Scientist: The target is ribosomal RNA large subunit methyltransferase H, from the Terrabacteria group: MNIKILCVGKLSEKFLKDACDEYKKRISAFSKIEIIEIPEEKILTQTPSKLEIENVLKKEERRILNKISDSDFVITLEILGKSIGSEDFSKFLEDKMNDGNSKFIFVIGGSFGLGDEIKKRSNFKLSFSKFTLPHQLFRVVLLEQIYRAFKIMNNQIYHK

The starting minibinder is: HRRSDEDFEAIRELVEAIVAIHTGDEDFFRRIRRRGGDGSREEAAQRELEEQLRRLQQAYRRRQ

The two are predicted to dock like this:
């Protein structure tokens, strides 16, 4: 099983970088995992127009889509996606692996979210929170949930 | 290495709070409502996360 996480932008805080490194290490005991940072388009104004936002999203989604193959199972993190608990998320991943998917791509957008073409490409839309969180924290939360999902799967396998 | 263990534990606690909020952990919501005053539990949870993050950032920067 191969996991790739496509994240728009860089982490600004060392503690977030250290957390991601530790979770990546822990997840590597169960799966190949790769984290790829996609360049973030910057808007220098505080109140960007709708057109400026759309242009940012189009550039970012092209970069994301260029790293996605037709056979990849794509999971986008979206506020309006499905909110599922850790046990349901673990079962979801296990079921999709059993269906023959071997390459999972998680996509985390930048400050303005995700463009329409990457949302259309998505096989499943996931939400971790109905609360407003700084977008850089979603990377760490996602990694924790993936790690927890593998721990749940292995406990089920062990008991069987 | 010793400092990284303490830093990771503090980060793990913040992430566990985020997960508790995401999963609707009633024990967590009870604790933050006792500290939070009037707002909704969602508003109280948002404030708690922002405060924990701010404190962690300040402590982390001072040690660098």

Colleague: All structures and outcomes here are computed predictions, judged at the interface, not measurements.

Scientist: What does Tyr60His/Gln64Arg do? Binder Tyr60 touches target Lys14 and Phe15 and hydrogen-bonds to Asp18, while Gln64 grazes Lys14.

Colleague: It scores level with the start, which we keep. His60 retains the packing without the hydrogen bond, suggesting that bond is dispensable. Arg64 finds no lasting partner.

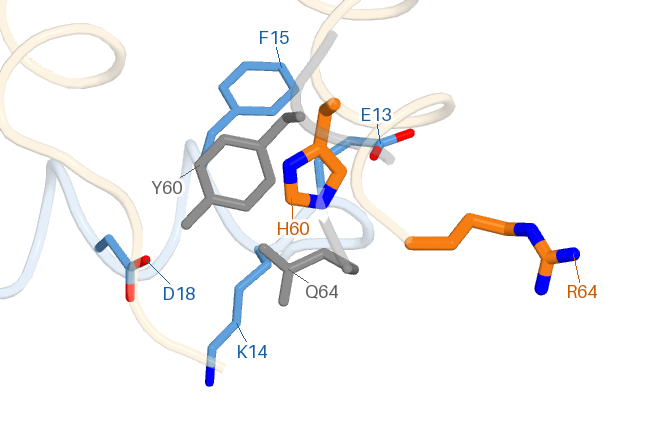
Tyr60His/Gln64Arg near target Glu13, Lys14, Phe15 and Asp18, with old side chains gray, new ones orange and target residues blue. Throughout, dashed lines are the polar contacts of just the one model drawn; a bond that most other predictions lack is treated as absent in the text.

Scientist: And Phe8Leu? That ring in the binder's first helix rests against target Glu22, Tyr23 and Arg26.

Colleague: The score hardly moves, so Phe8 stays. Leucine trades Arg26 for Ala19, and a nonaromatic hydrophobic group seems adequate here.

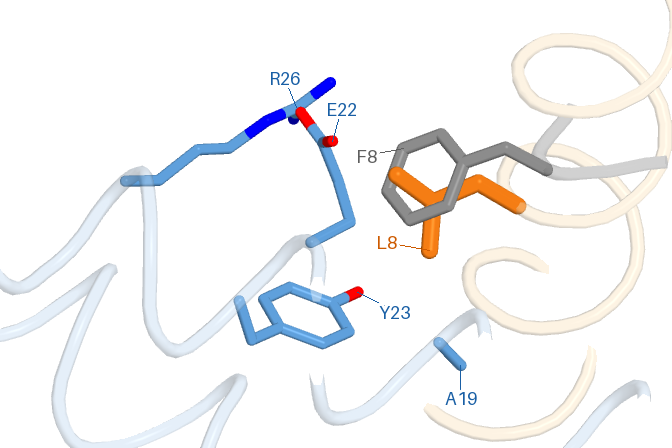
Phe8Leu with target Ala19, Glu22, Tyr23 and Arg26.

Scientist: Glu16, in the same helix, has no stable target contact. What about Glu16Asp?

Colleague: That scores above the start and becomes the best design so far. Asp16 forms a salt bridge with target Arg148, probably because the shorter side chain positions its charge better. Binder Ile11 also shifts from target Ala19 to Val140.

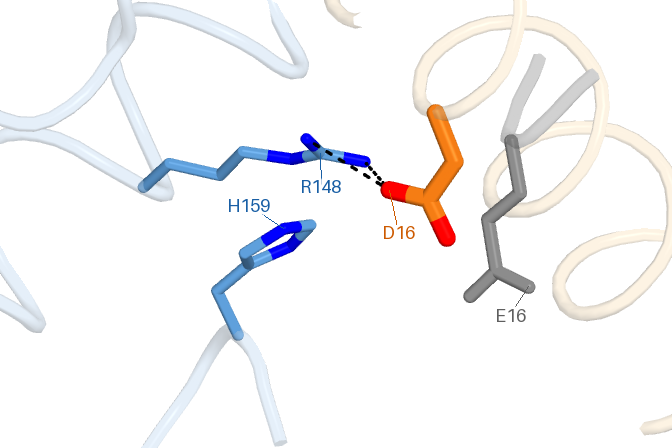
Glu16Asp with target Arg148 and His159.

Scientist: How about Arg12Lys/Ala45Gln? Binder Arg12 sits near the like-charged target Arg26, and its backbone hydrogen-bonds to Arg148. Ala45, in the third helix, touches target Phe131.

Colleague: This mutant falls below the best design so far and is dropped. It has no reliable predicted placement. Glutamine might crowd Phe131, but the changes can't be separated.

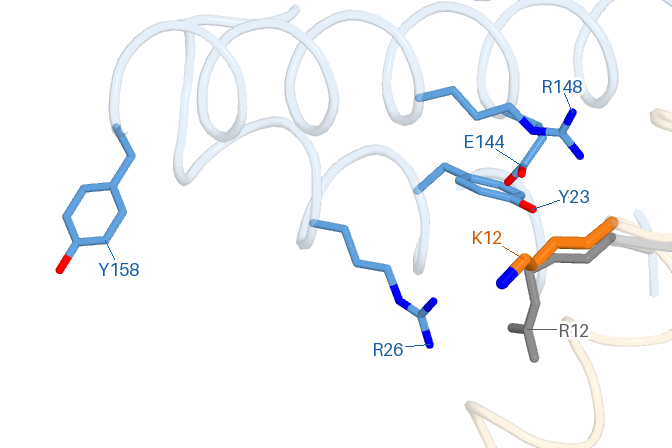
Arg12Lys with target Tyr23, Arg26, Glu144, Arg148 and Tyr158.

Scientist: Binder Ile21 also leans on target Phe131. What happens with Ile21Val?

Colleague: It scores about the same, and Ile21 stays. Valine still reaches the ring, so the extra carbon appears unnecessary.

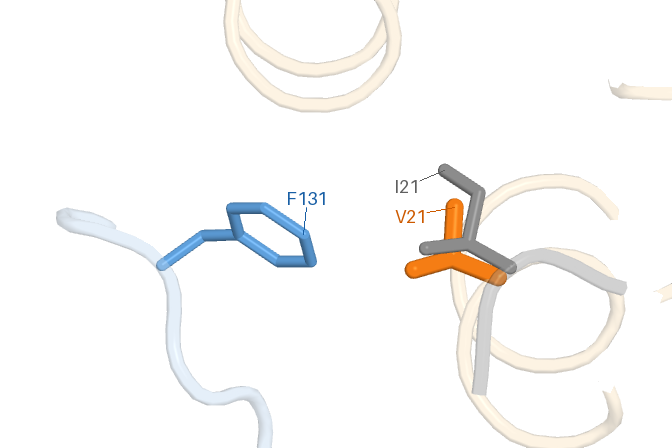
Ile21Val with target Phe131.

Scientist: And His22Ala? The binder's histidine lies against target Ser83, Ser127, Phe128 and Ser129, hydrogen-bonding to Ser83 and the backbone of Ser127 and Phe128.

Colleague: It comes out above the best design so far and replaces it. Alanine only brushes Ser83 and Phe128, so the contacts don't explain the gain. Perhaps burying the polar ring costs more than its hydrogen bonds repay.

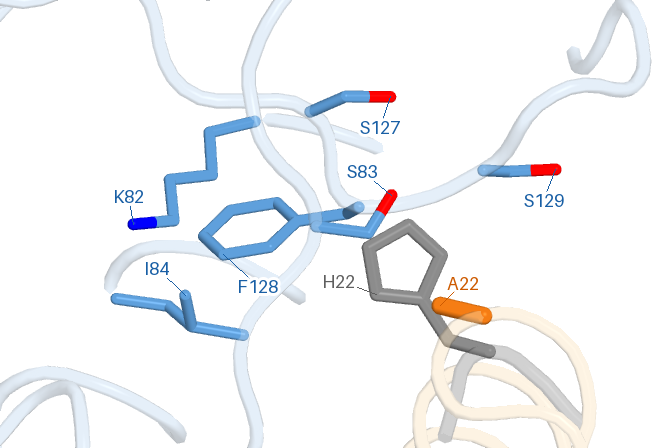
His22Ala with target Lys82, Ser83, Ile84, Ser127, Phe128 and Ser129.

Scientist: What of Tyr60Trp, where the binder's tyrosine touches target Lys14 and Phe15?

Colleague: The score is essentially unchanged, so it isn't kept. Tryptophan covers Phe15 and Ala19 instead, apparently an even exchange.

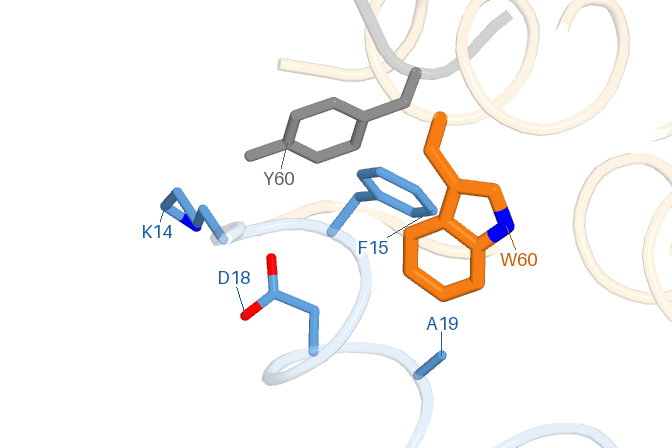
Tyr60Trp with target Lys14, Phe15, Asp18 and Ala19.

Scientist: Binder Val15 meets target Val141, Glu144, Gln145 and Arg148. How does Val15Thr fare?

Colleague: It roughly ties the best design so far, which stands. Threonine keeps those neighbors except Arg148. Its valine-like shape and the partly polar surroundings may explain the tolerance.

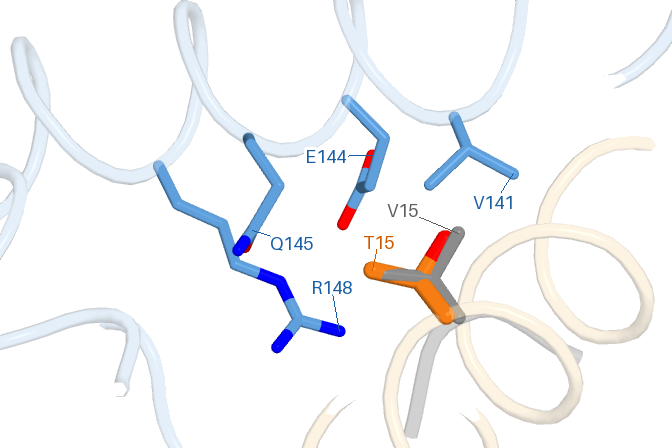
Val15Thr with target Val141, Glu144, Gln145 and Arg148.

Scientist: And Ala45Ser, at the binder methyl group facing target Phe131?

Colleague: That scores far below the best design so far and is set aside. No dependable pose emerges. Since the glutamine-containing mutant also loses ground, I infer that this spot disfavors polar groups against the ring.

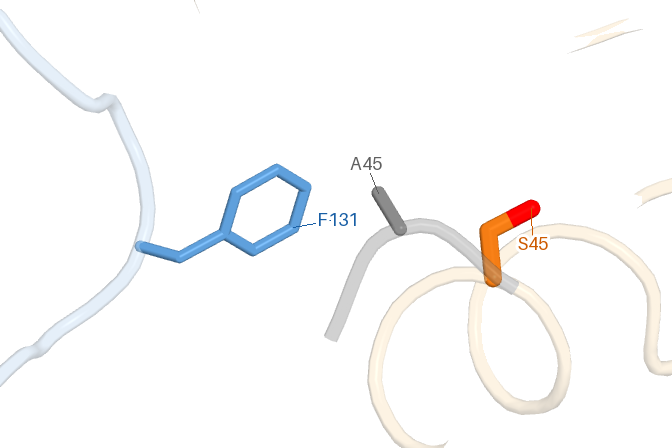
Ala45Ser, laid onto the earlier design's pose, with target Phe131.

Scientist: What about Glu9Ala/Ile11Thr/Ile18Leu in the first helix? Glu9 has no regular partner, Ile11 touches target Tyr23 and Val140, and Ile18 nestles among Phe128, Leu133 and Val141.

Colleague: The score drops far below, and none is kept. The binder's placement becomes uncertain. Added polarity at 11 or altered branching at 18 could disturb hydrophobic packing, but no single change can be blamed.

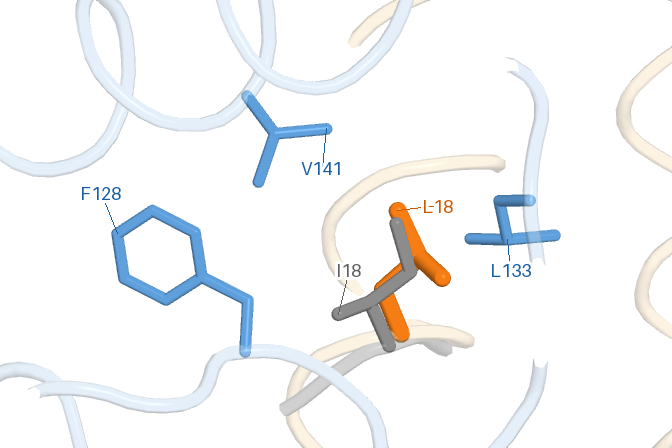
Ile18Leu, laid onto the earlier design's pose, with target Phe128, Leu133 and Val141.

Scientist: Binder Gln46 just skims target Phe131. What does Gln46Val do?

Colleague: It lands below the best design so far, so glutamine stays. Valine makes no lasting contact. It also suits helices poorly and can't form the hydrogen bond to target Thr132's backbone that glutamine shows in some models; either might matter.

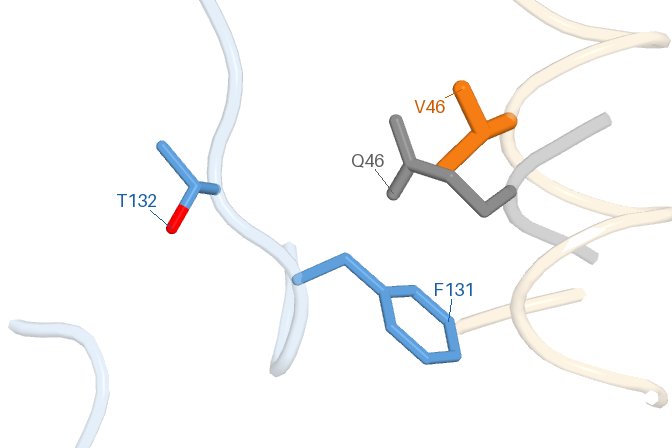
Gln46Val with target Phe131 and Thr132.

Scientist: What about Ile21Val now that Ala22 is present? Binder Ile21 still contacts target Phe131.

Colleague: Again the score holds level, and we keep isoleucine. Valine preserves that contact and binder Leu53 picks up target Pro134. Either branched side chain seems to serve.

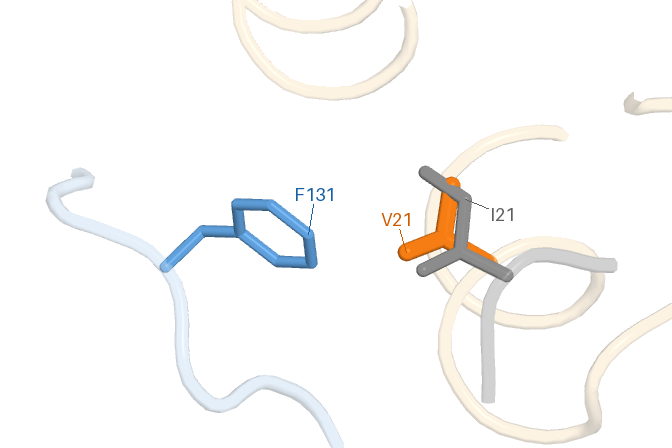
Ile21Val with target Phe131.

Scientist: And Val15Thr/Leu56Phe/Tyr60Trp? Binder Val15 touches target Val141, Glu144, Gln145 and Arg148. In the third helix, Leu56 touches target Phe15, and Tyr60 touches Lys14 and Phe15.

Colleague: This mutant scores far above the best design so far, and all three changes carry forward. Phe56 spans target Phe15, Leu16, Ala19, Leu137 and Val140. Trp60 moves to Asp18, Ala19 and Glu22, while Thr15 keeps Glu144 and Gln145. Fuller coverage of the hydrophobic patch is a plausible reason. Thr15 and Trp60 are each neutral alone, but Phe56 isn't tested alone, so the gain may need the combination.

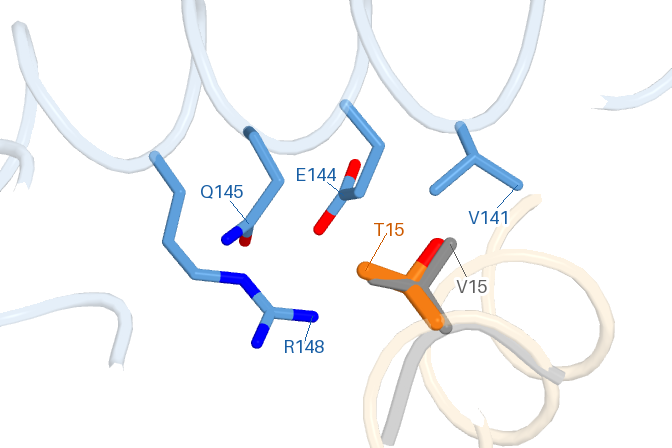
Val15Thr with target Val141, Glu144, Gln145 and Arg148.

Scientist: How does Arg3Trp/Asp5Tyr/Glu42Tyr do? Arg3, in the binder's opening loop, touches target Glu22, Asp5 forms a salt bridge with Arg26, and Glu42 rests on Phe131.

Colleague: It sinks far below the best design so far and is discarded. Trp3 touches Ala19 and Glu22, with a backbone hydrogen bond to Arg26, and Tyr42 keeps Phe131. Tyr5 loses the salt bridge, and binder Gln46 loses its bond to target Thr132. Those losses may contribute, though the changes aren't separated.

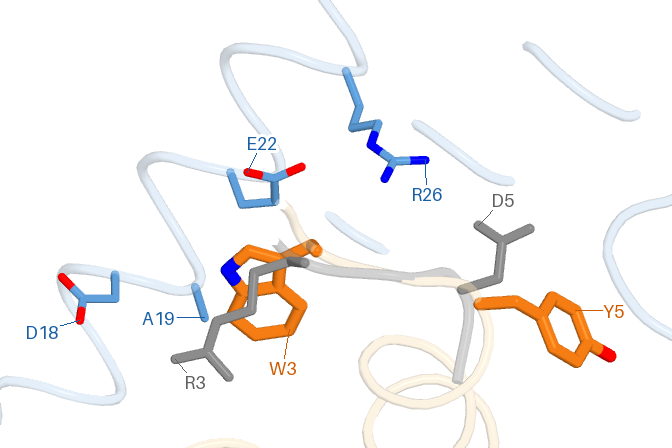
Arg3Trp/Asp5Tyr with target Asp18, Ala19, Glu22 and Arg26.

Scientist: Binder Leu14 sits against target Leu137. What about Leu14Tyr?

Colleague: That scores below, so leucine remains. Tyrosine contacts Val141 instead, and binder Ile11, Thr23 and Gln46 all lose contacts, suggesting that the bulkier ring nudges the binder out of position.

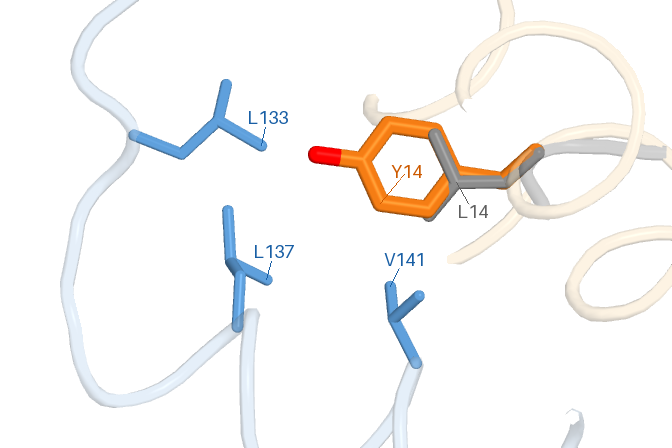
Leu14Tyr with target Leu133, Leu137 and Val141.

Scientist: And Gln57Glu, where the binder's glutamine lies on target Phe15?

Colleague: There is little difference in score, and Gln57 stays. Glutamate keeps the contact, which probably depends on shape more than charge.

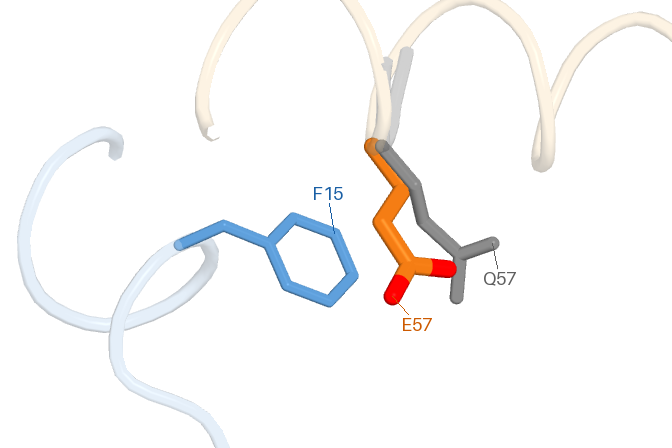
Gln57Glu with target Phe15.

Scientist: What does Arg12Glu/Arg61Asn do? Binder Arg12 hydrogen-bonds through its backbone to target Arg148, and Arg61 now has no stable partner.

Colleague: It rises above the best design so far and takes its place. Glu12 keeps the backbone bond, though it lies near the like-charged target Glu144, and Asn61 grazes Phe15. Binder Arg3 gains a salt bridge to target Asp18, Thr15 reaches Arg148, and Leu53 reaches Phe15. These adjustments may explain the gain, but neither change can claim it alone.

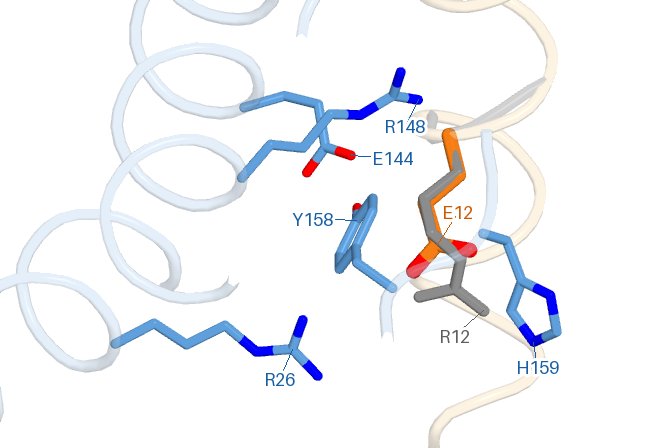
Arg12Glu with target Arg26, Glu144, Arg148, Tyr158 and His159.

Scientist: Binder Thr23 touches the target loop at Ser83 and Ile84. How about Thr23Ile?

Colleague: The two score about equally, so threonine stays. Isoleucine meets the same residues, suggesting the hydroxyl isn't essential.

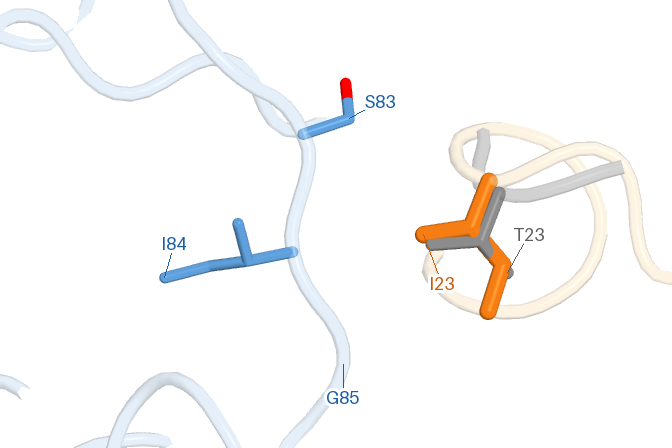
Thr23Ile with target Ser83, Ile84 and Gly85.

Scientist: And Phe8Leu/Ile11Thr/Phe29Tyr? Binder Phe8 touches target Glu22, Tyr23 and Arg26, and Ile11 touches Tyr23, Val140 and Glu144. Phe29, in the second helix, has no lasting target contact.

Colleague: It scores below the best design so far and isn't kept. Leu8 loses Glu22, Thr11 loses Val140, and Tyr29 remains unengaged. Binder Thr15 gains hydrogen bonds to target Glu144 and Arg148, but Leu14 leaves Leu137. Thinner hydrophobic packing may outweigh the new bonds. Both mutants containing Ile11Thr lose ground, though neither isolates it.

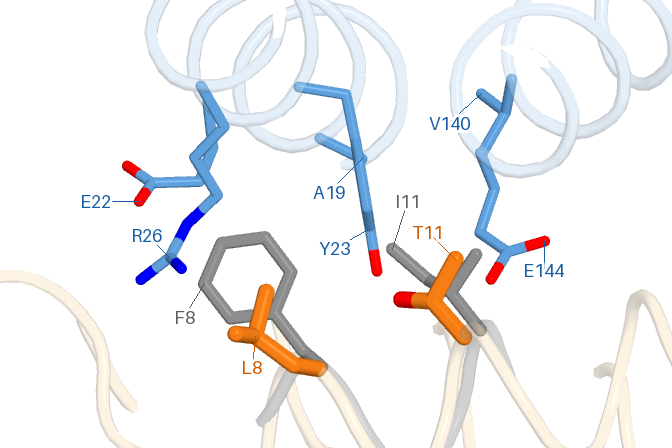
Ile11Thr/Phe8Leu with target Ala19, Glu22, Tyr23, Arg26, Val140 and Glu144.

Scientist: Which design is best overall?

Colleague: The one carrying Arg12Glu/Val15Thr/Glu16Asp/His22Ala/Leu56Phe/Tyr60Trp/Arg61Asn. It scores far above the start, with a confidently predicted interface: HRRSDEDFEAIEELTDAIVAIATGDEDFFRRIRRRGGDGSREEAAQRELEEQLRRFQQAWNRRQ

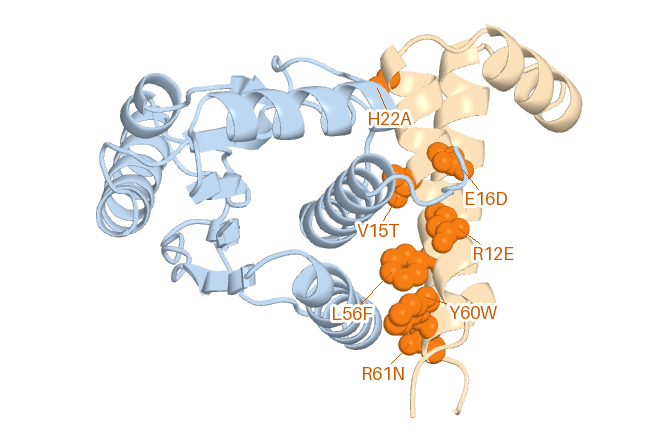
The whole final complex, with the target pale blue, the binder pale orange and side chains that differ from the start as orange spheres.

Scientist: So what does this target want from a binder?

Colleague: The predictions favor broad hydrophobic coverage from the first and third helices. Binder Phe56, Trp60 and Leu53 cover the area around target Phe15, Ala19 and Leu137. Ile11, Leu14 and Ile18 supply aliphatic packing along target Val140, Leu137 and Val141. Target Phe131 is best met by alanine at binder position 45 and isoleucine or valine at 21.

Around that core, the models favor Asp16 pairing with target Arg148, Gln46 reaching the Thr132 backbone, and alanine over histidine at 22. The best design also bridges binder Arg3 to target Asp18 and Asp5 to Arg26, though neither is tested alone. Binder positions 8, 15, 23, 57 and 60 tolerate the single substitutions tried.

The predictions argue against serine at 45, tyrosine at 14 and valine at 46. Less certainly, they discourage threonine at 11 and replacing the charged residues at 3, 5 and 42 with aromatics all at once.